Reading an Antibody Interface on Ribosome-Binding Factor A

R28 is the residue to notice first on this target. It is a positively charged side chain in a loop, with acidic E27 beside it and the antibody's aromatic rings packed around it. The target is ribosome-binding factor A, a bacterial protein that helps the small ribosomal subunit mature. The binder is an antibody Fv, with heavy chain HC and light chain LC, each numbered sequentially along the chain shown. Structures and binding outcomes alike are computed here, not measured, and any of them may be mistaken.

Target sequence: MKSINLQRTESLLMELIPQALSNLDDERINSLPITGVNCKNGKYDAIVYFDGSDFDKDEIKAIISLLNRANGRIKSDVLASTSWYKCPNFTFVNDTSLEKSKHIEDLFAQIKKTKSSEE

Starting antibody: VH: QVHLVQSGSELKKPGASVKVSCKASGYTFTYDYFKWVRQAPGQGLEWMGWIKIKNGNPAYAQGFTGRFVFSLDTSVDTAFLEISSLKTEDTGIYYCATDVRLRSRRQLSFQFTMEVWGRGTLVTVSS VL: QSVLTQPPSASGTPGQSVNISCSGSSSNGRLLFWYWYQQLPGTAPKLLIYRSKKRESGVPDRFSGSKSDTSASLAISGLRSEDEADYYCATDPLDSPLELFGGGTKLTVL

Predicted structure:
């Protein structure tokens, strides 16, 4: 179970990281949806999950490359919005749980469509 | 429906200035850009650059860093292209375009597209 | 000169298939996001293909896009006389947010 301080840090990063992204000029990433933050080792490293469900494998690699290039700018913006001594390193990862949820939603939509046709 | 309405044709002499307008209607802008494309007579499309609606910061393609200025109204609905010290080689059609992003709770579209184009503004520079 | 190279012209007869190529180089950076635009005579350009393979809303499925490491191709099957137009490729270099256009290909039908 995570400490209350880690949960608060994750919640704050969920607000600040999208804001920092929105300040970037690169429209390929500046509105990329952030779906979660996990602070494994507290204040040193954060895993940042994004919604990549609309992208193929090569596009995901490109998005991660763009995010890594911008990592310093993102960290600087986040740090400037806090009283923290140090900002965690961000590791950006595609959130595959959204692909599972979308698949389940598609299955339910197909079942509902079949029922409508029978009625 | 998103529409871009550009100002009318301009006839100018060398050395004058021109200001082309591009008014957007039919959507809410949060992360959009106004993009500018030139087409000289009988030539292809030429990328000029963009201006970011959120902060008014422009970026110019190589060759457009001098006499060409992108700006926005304090309202986020209208973009402007101003060309100073006009030359005859500035003759052409100037298009504005924008990306439209439909944010969904389930999925987002990738956004490096010019989905919506103005009809273009013909600028003729002749002595 | 255009950074992206397209053949200046292409032709076909109604019902045929045609491919229009677009080539960059590794010196342009990584070229992963490709776009195709159609310009009918006297009109503004119209987006056909974005993100290399995706069709814009309202574009018939006889238009398709493909890509490789530094190049892209637009395929048009079942050519129709209304497909006669100029076709432009574009790309977003991975290291820059600014788009690059090809020089255009004039497609003649018949």

In the starting model, HC F110, HC F112 and LC F33 pack on target R28. Lysines HC K35 and HC K52 pair with target E27 and D25, and LC R51 pairs with D54 and E59. On the target's helices, LC L94 packs on A62 and L66, while LC D95 pairs with R69. Each candidate below changes one or two residues of the reference, meaning the best design so far.

The first candidate combines HC Y33->W with HC N55->A. It brings a clear predicted loss, so the reference stays. HC Y33 hydrogen-bonds to the backbone of target D25 and to N30, and packs on E27; HC N55 has no steady contact. The new complex is not placed reliably, so its contacts cannot be read. Tryptophan's greater bulk may fit poorly here, but the pair leaves the blame unsettled.

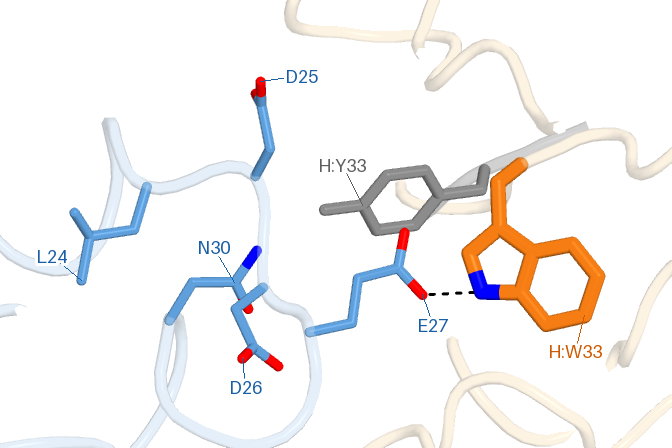
HC Y33->W, shown with target L24, D25, E27 and N30; the old side chain is gray, the new one orange and the target's residues blue. Only one of the repeated predictions is pictured each time, with dashes for its possible hydrogen bonds; the text follows the consensus of the predictions, so the two can differ.

The next candidate carries LC F33->L and LC L94->R. Predicted affinity is far lower, and the reference is kept. LC F33 packs on target R28 and E59, and LC L94 on A62 and L66. No dependable model of the changed interface emerges. Arginine would put a charge where leucine meets an apolar patch, a likely problem, though the loss of an aromatic ring at LC 33 could also contribute.

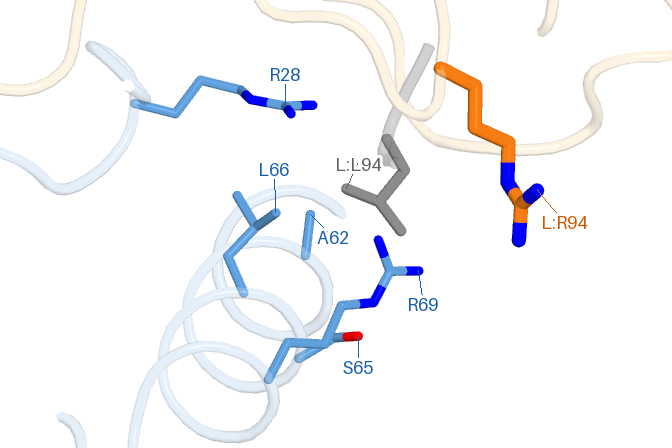
LC L94->R, shown with target R28, A62, S65, L66 and R69.

HC Y33->F and HC Q107->A come together in another candidate. The modelled interaction gets clearly stronger, and both substitutions enter the reference. HC F33 packs on target D25 and E27 but gives up tyrosine's hydrogen bonds. HC A107 loses the hydrogen bond and packing that glutamine had with D54. Packing by HC L108 on P33 and by LC L32 on A62 also fades. The contacts therefore do not explain the gain, and neither substitution can claim it alone.

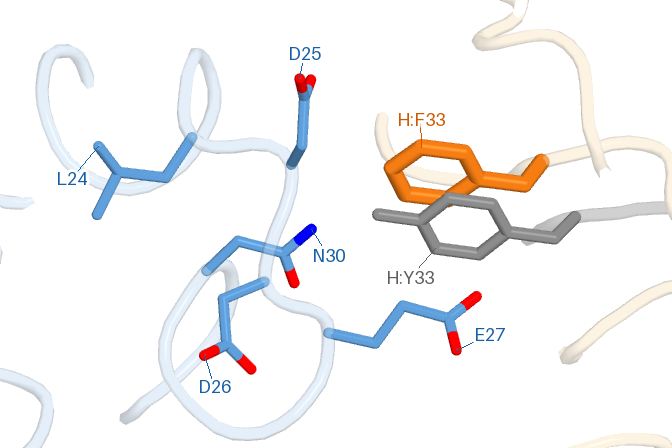
HC Y33->F, shown with target L24, D25, E27 and N30.

A single substitution follows, LC S96->T. It is predicted to boost binding clearly, and threonine is carried forward. In the reference, LC S96 only grazes target R28; LC T96 has no steady contact at all. The credit belongs to this substitution, since nothing else changes, but the contacts offer no reason for it.

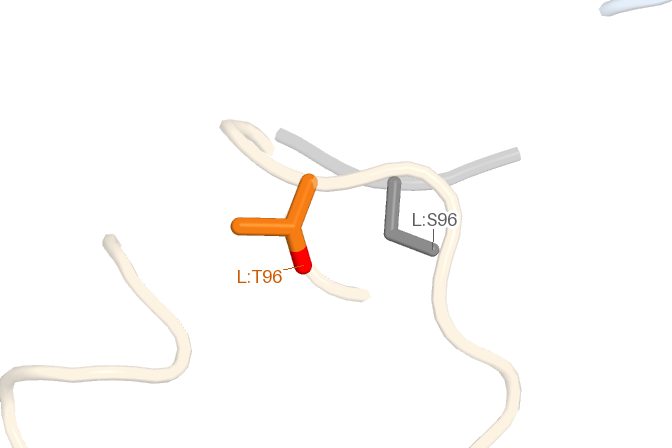
LC S96->T, with no target residue close enough to be drawn.

LC L32->I is now paired with LC L94->R. This candidate is predicted to bind far more weakly, and the reference does not move. LC L32 lies lightly against target D58 and A62. LC L94 packs on A62 and L66, and its backbone hydrogen-bonds to R69. The altered complex has no trustworthy placement. Arginine near R69 would set like charges close together, a plausible cost, but the isoleucine cannot be cleared.

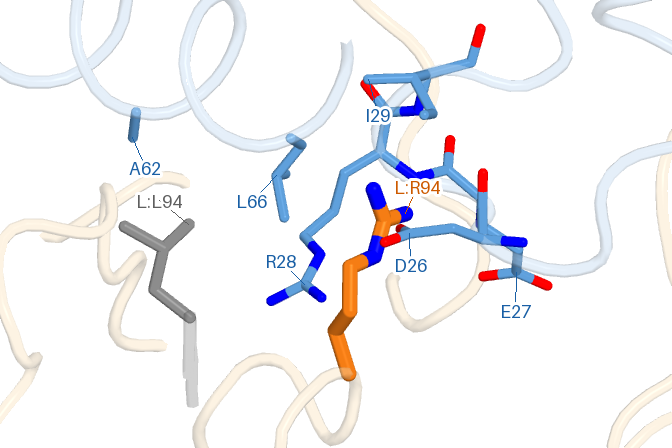
LC L94->R, laid onto the earlier design's pose, with target E27, R28, A62 and L66.

LC P93->K is tested by itself. The result is a large predicted loss, so proline remains. The backbone of LC P93 hydrogen-bonds to target R28, and the model with lysine gives no reliable view of what replaces that contact. Lysine adds a positive charge next to a positively charged arginine, so repulsion is a reasonable inference. With only one substitution, the loss can be assigned to this position.

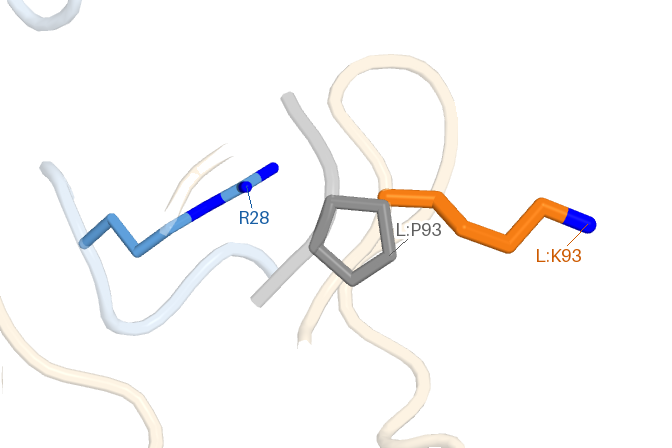
LC P93->K, shown with target R28.

HC R106->V and LC R30->Y make up the next candidate. Predicted affinity is much lower, and the reference holds. HC R106 has no steady contact with the target. LC R30 hydrogen-bonds to target S65 while sitting near R69, which carries the same charge. Tyrosine would remove that like-charge proximity, yet the prediction worsens. The new pose is too uncertain to show why, or which substitution matters more.

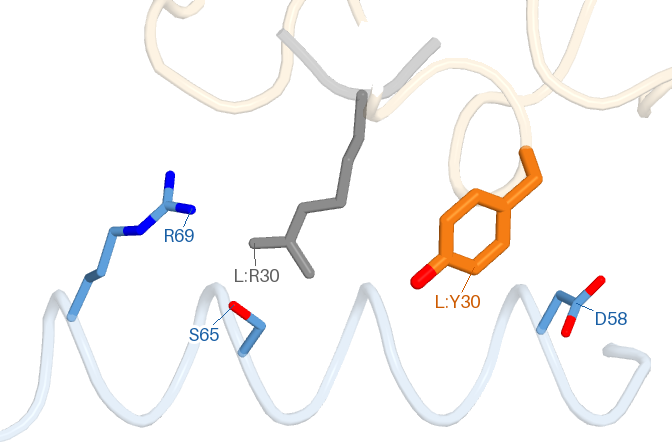
LC R30->Y, laid onto the earlier design's pose, with target D58, S65 and R69.

Another candidate joins HC K35->A to HC R105->Y. It is predicted to diminish binding severely, and neither substitution is kept. HC K35 forms a salt bridge with target E27, whereas HC R105 makes only slight contact with P33. The modelled complex is again unresolved. Alanine has no charge to offer E27, which may account for part of the loss; the share due to tyrosine is unknown.

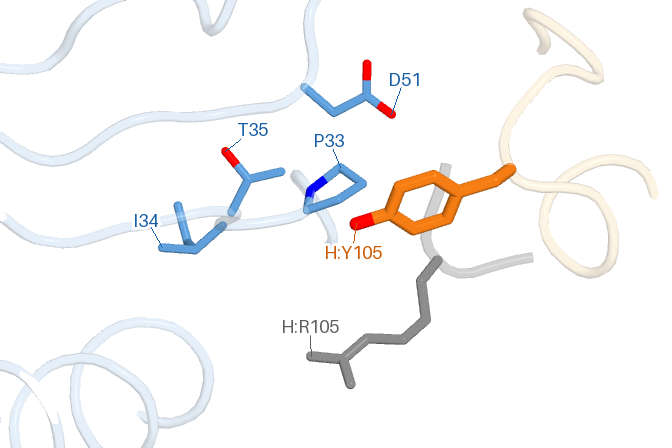
HC R105->Y, laid onto the earlier design's pose, with target P33, I34, T35 and D51.

HC L102->V is combined with LC R51->V. A steep predicted loss follows, leaving the reference as it was. HC L102 lightly touches target S31. LC R51 does far more: it forms salt bridges with D54 and E59, hydrogen-bonds to the backbone of D54, and packs on D54 and F55. Valine cannot provide that charge pairing, a likely reason for the loss, although the paired substitution prevents a firm assignment.

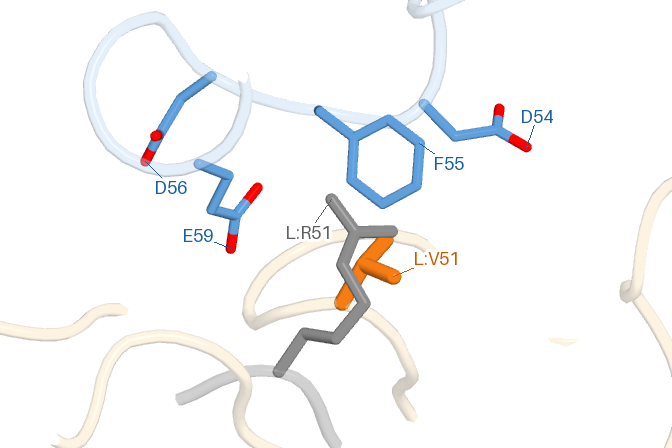
LC R51->V, shown with target D54, F55, D56 and E59.

In the next candidate, HC L108->W and HC S109->L sit side by side. The modelled interaction gets far weaker, and the reference is unchanged. HC L108 packs on target S31, L32, P33 and F55, while HC S109 brushes E27. No confident arrangement is available for the new side chains. Tryptophan may be too large for leucine's place, but the contacts cannot separate its effect from that of the neighboring leucine.

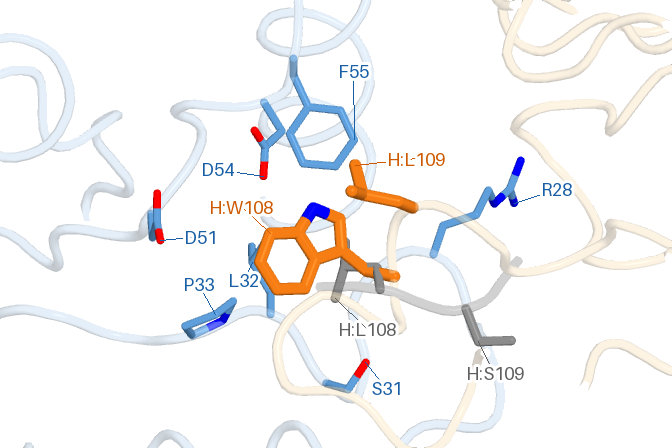
HC L108->W and HC S109->L, shown with target R28, S31, P33, D54 and F55.

HC K52->V and HC R106->Y are tried together. They bring a large predicted loss, and both are set aside. HC K52 uses its side chain to hydrogen-bond to the backbone of target S22 and L24; HC R106 still has no steady contact. The resulting pose cannot be relied on. Valine's side chain cannot form hydrogen bonds, which plausibly hurts, but tyrosine at HC 106 may also play a part.

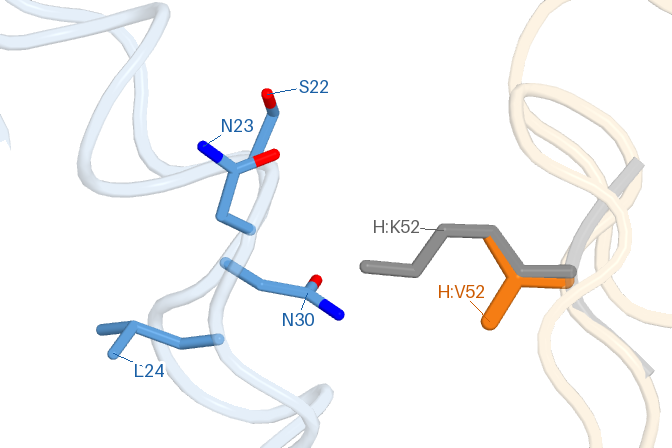
HC K52->V, laid onto the earlier design's pose, with target S22, N23, L24 and N30.

One candidate trims a ring from each chain, with HC F110->L and LC F33->V. Predicted affinity falls sharply, and both phenylalanines stay. HC F110 packs on target R28 and F55, and LC F33 on R28, E59 and A62. The changed interface cannot be modelled with confidence. Both replacements lack the broad aromatic face that suits packing against arginine, a plausible shared reason, but their separate costs are not known.

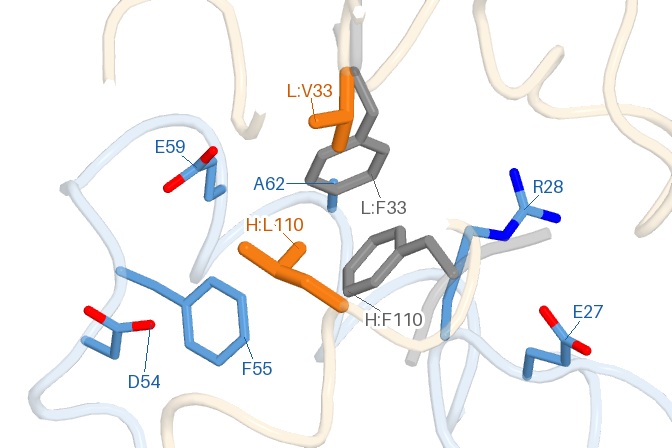
HC F110->L and LC F33->V, laid onto the earlier design's pose, with target R28, D54, F55, E59 and A62.

HC R106->W appears next alongside LC L94->R. The pair is predicted to bind far more weakly, and the reference stands. HC R106 touches nothing steadily, while LC L94 keeps its packing on target A62 and L66 and its backbone hydrogen bond to R69. Once more the new pose is unreliable. A charge in the apolar contact made by LC L94 remains a reasonable suspect, but tryptophan may also contribute.

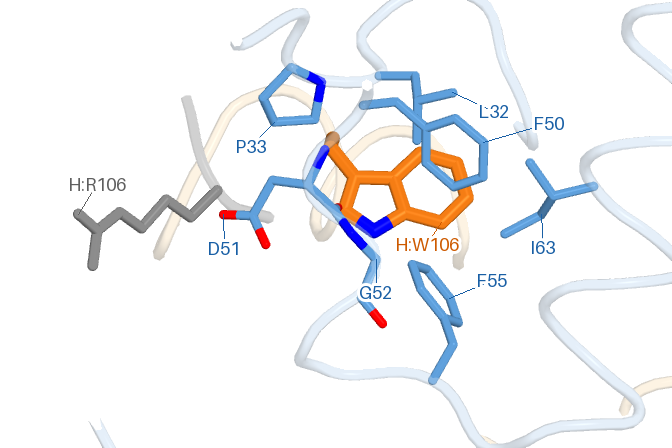
HC R106->W, laid onto the earlier design's pose, with target L32, P33, D51, F55 and I63.

HC Q111->A and LC L98->D form another candidate. Here comes a large predicted gain, and both substitutions join the reference. The backbone hydrogen bond from HC Q111 to target E27 disappears, and neither new side chain has a steady contact. Elsewhere, HC F110 now packs on S31 and makes a backbone hydrogen bond to D54, which may help. Against that, LC D92 comes close to like-charged E27. The contacts explain the gain only partly and do not divide the credit.

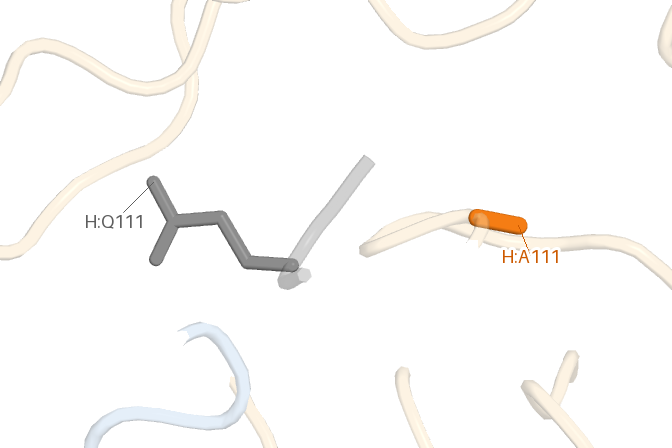
HC Q111->A, with the old binder laid onto the new pose and no target residue close enough to be drawn.

HC N55->T is matched with LC D92->V. The outcome is a large predicted loss, so neither is adopted. HC T55, like asparagine before it, has no steady contact. LC V92 keeps the backbone hydrogen bond to target R28 and removes the like charge near E27, which might have been expected to help. HC K52 also gains a hydrogen bond to the backbone of N23. However, LC R30 loses its hydrogen bond to S65, and LC L32 its packing on E59. Those losses may contribute, but they hardly explain so large a drop.

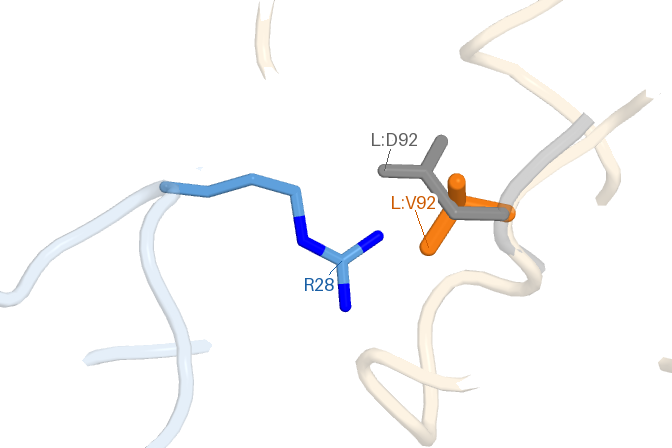
LC D92->V, shown with target R28.

HC K52->N arrives with HC S109->L. It is predicted to weaken binding greatly, and the reference is retained. HC K52 hydrogen-bonds to the backbone of target S22 and L24 and packs on N23; HC S109 lightly touches D54. The model does not settle on a credible new pose. Asparagine can hydrogen-bond but is shorter than lysine, so reach may matter, though leucine at HC 109 is an alternative culprit.

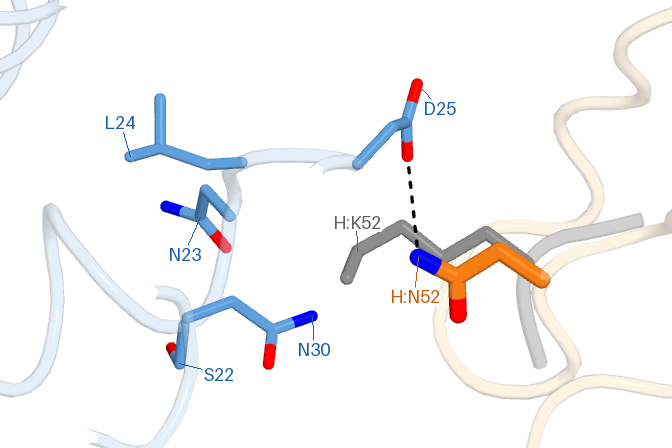
HC K52->N, shown with target S22, N23, L24, D25 and N30.

The best design overall is therefore the reference that took up HC Q111->A and LC L98->D. It also carries HC Y33->F, HC Q107->A and LC S96->T, and its predicted affinity is far higher than that of the starting antibody.

Best design: VH: QVHLVQSGSELKKPGASVKVSCKASGYTFTYDFFKWVRQAPGQGLEWMGWIKIKNGNPAYAQGFTGRFVFSLDTSVDTAFLEISSLKTEDTGIYYCATDVRLRSRRALSFAFTMEVWGRGTLVTVSS VL: QSVLTQPPSASGTPGQSVNISCSGSSSNGRLLFWYWYQQLPGTAPKLLIYRSKKRESGVPDRFSGSKSDTSASLAISGLRSEDEADYYCATDPLDTPDELFGGGTKLTVL

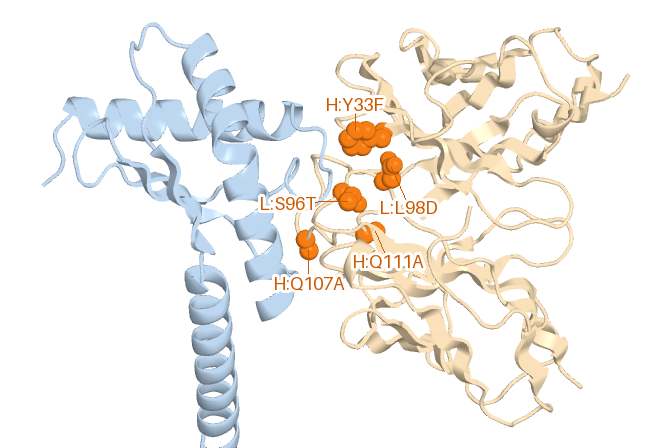
The whole final complex, with the target pale blue, the binder pale orange, and the side chains that differ from the start as orange spheres.

What does this target want from a binder? The predictions favor positive side chains facing its acidic residues: HC K35 at E27, and LC R51 at D54 and E59. They also favor a long, polar lysine at HC 52, reaching the backbone of S22 and L24. Around R28 and F55, they favor keeping the aromatic rings of HC F110 and LC F33. At HC 33, phenylalanine fares better than tyrosine in a pair, while tryptophan appears in a losing one. On the helices, an apolar LC L94 suits A62 and L66, and LC D95 offers R69 an opposite charge, though that aspartate was never varied.

The clearest warning is against lysine at LC 93, beside R28, because that substitution was tested alone. Arginine at LC 94 also looks unwise: it shares in a large predicted loss with each of three different partners. Replacing HC R106 fares badly with valine, tyrosine and tryptophan, always in company and without a contact to explain it. Most other lessons also come from pairs, so they are best held as leanings. Only LC S96->T is a gain credited to a single substitution, and its cause remains open.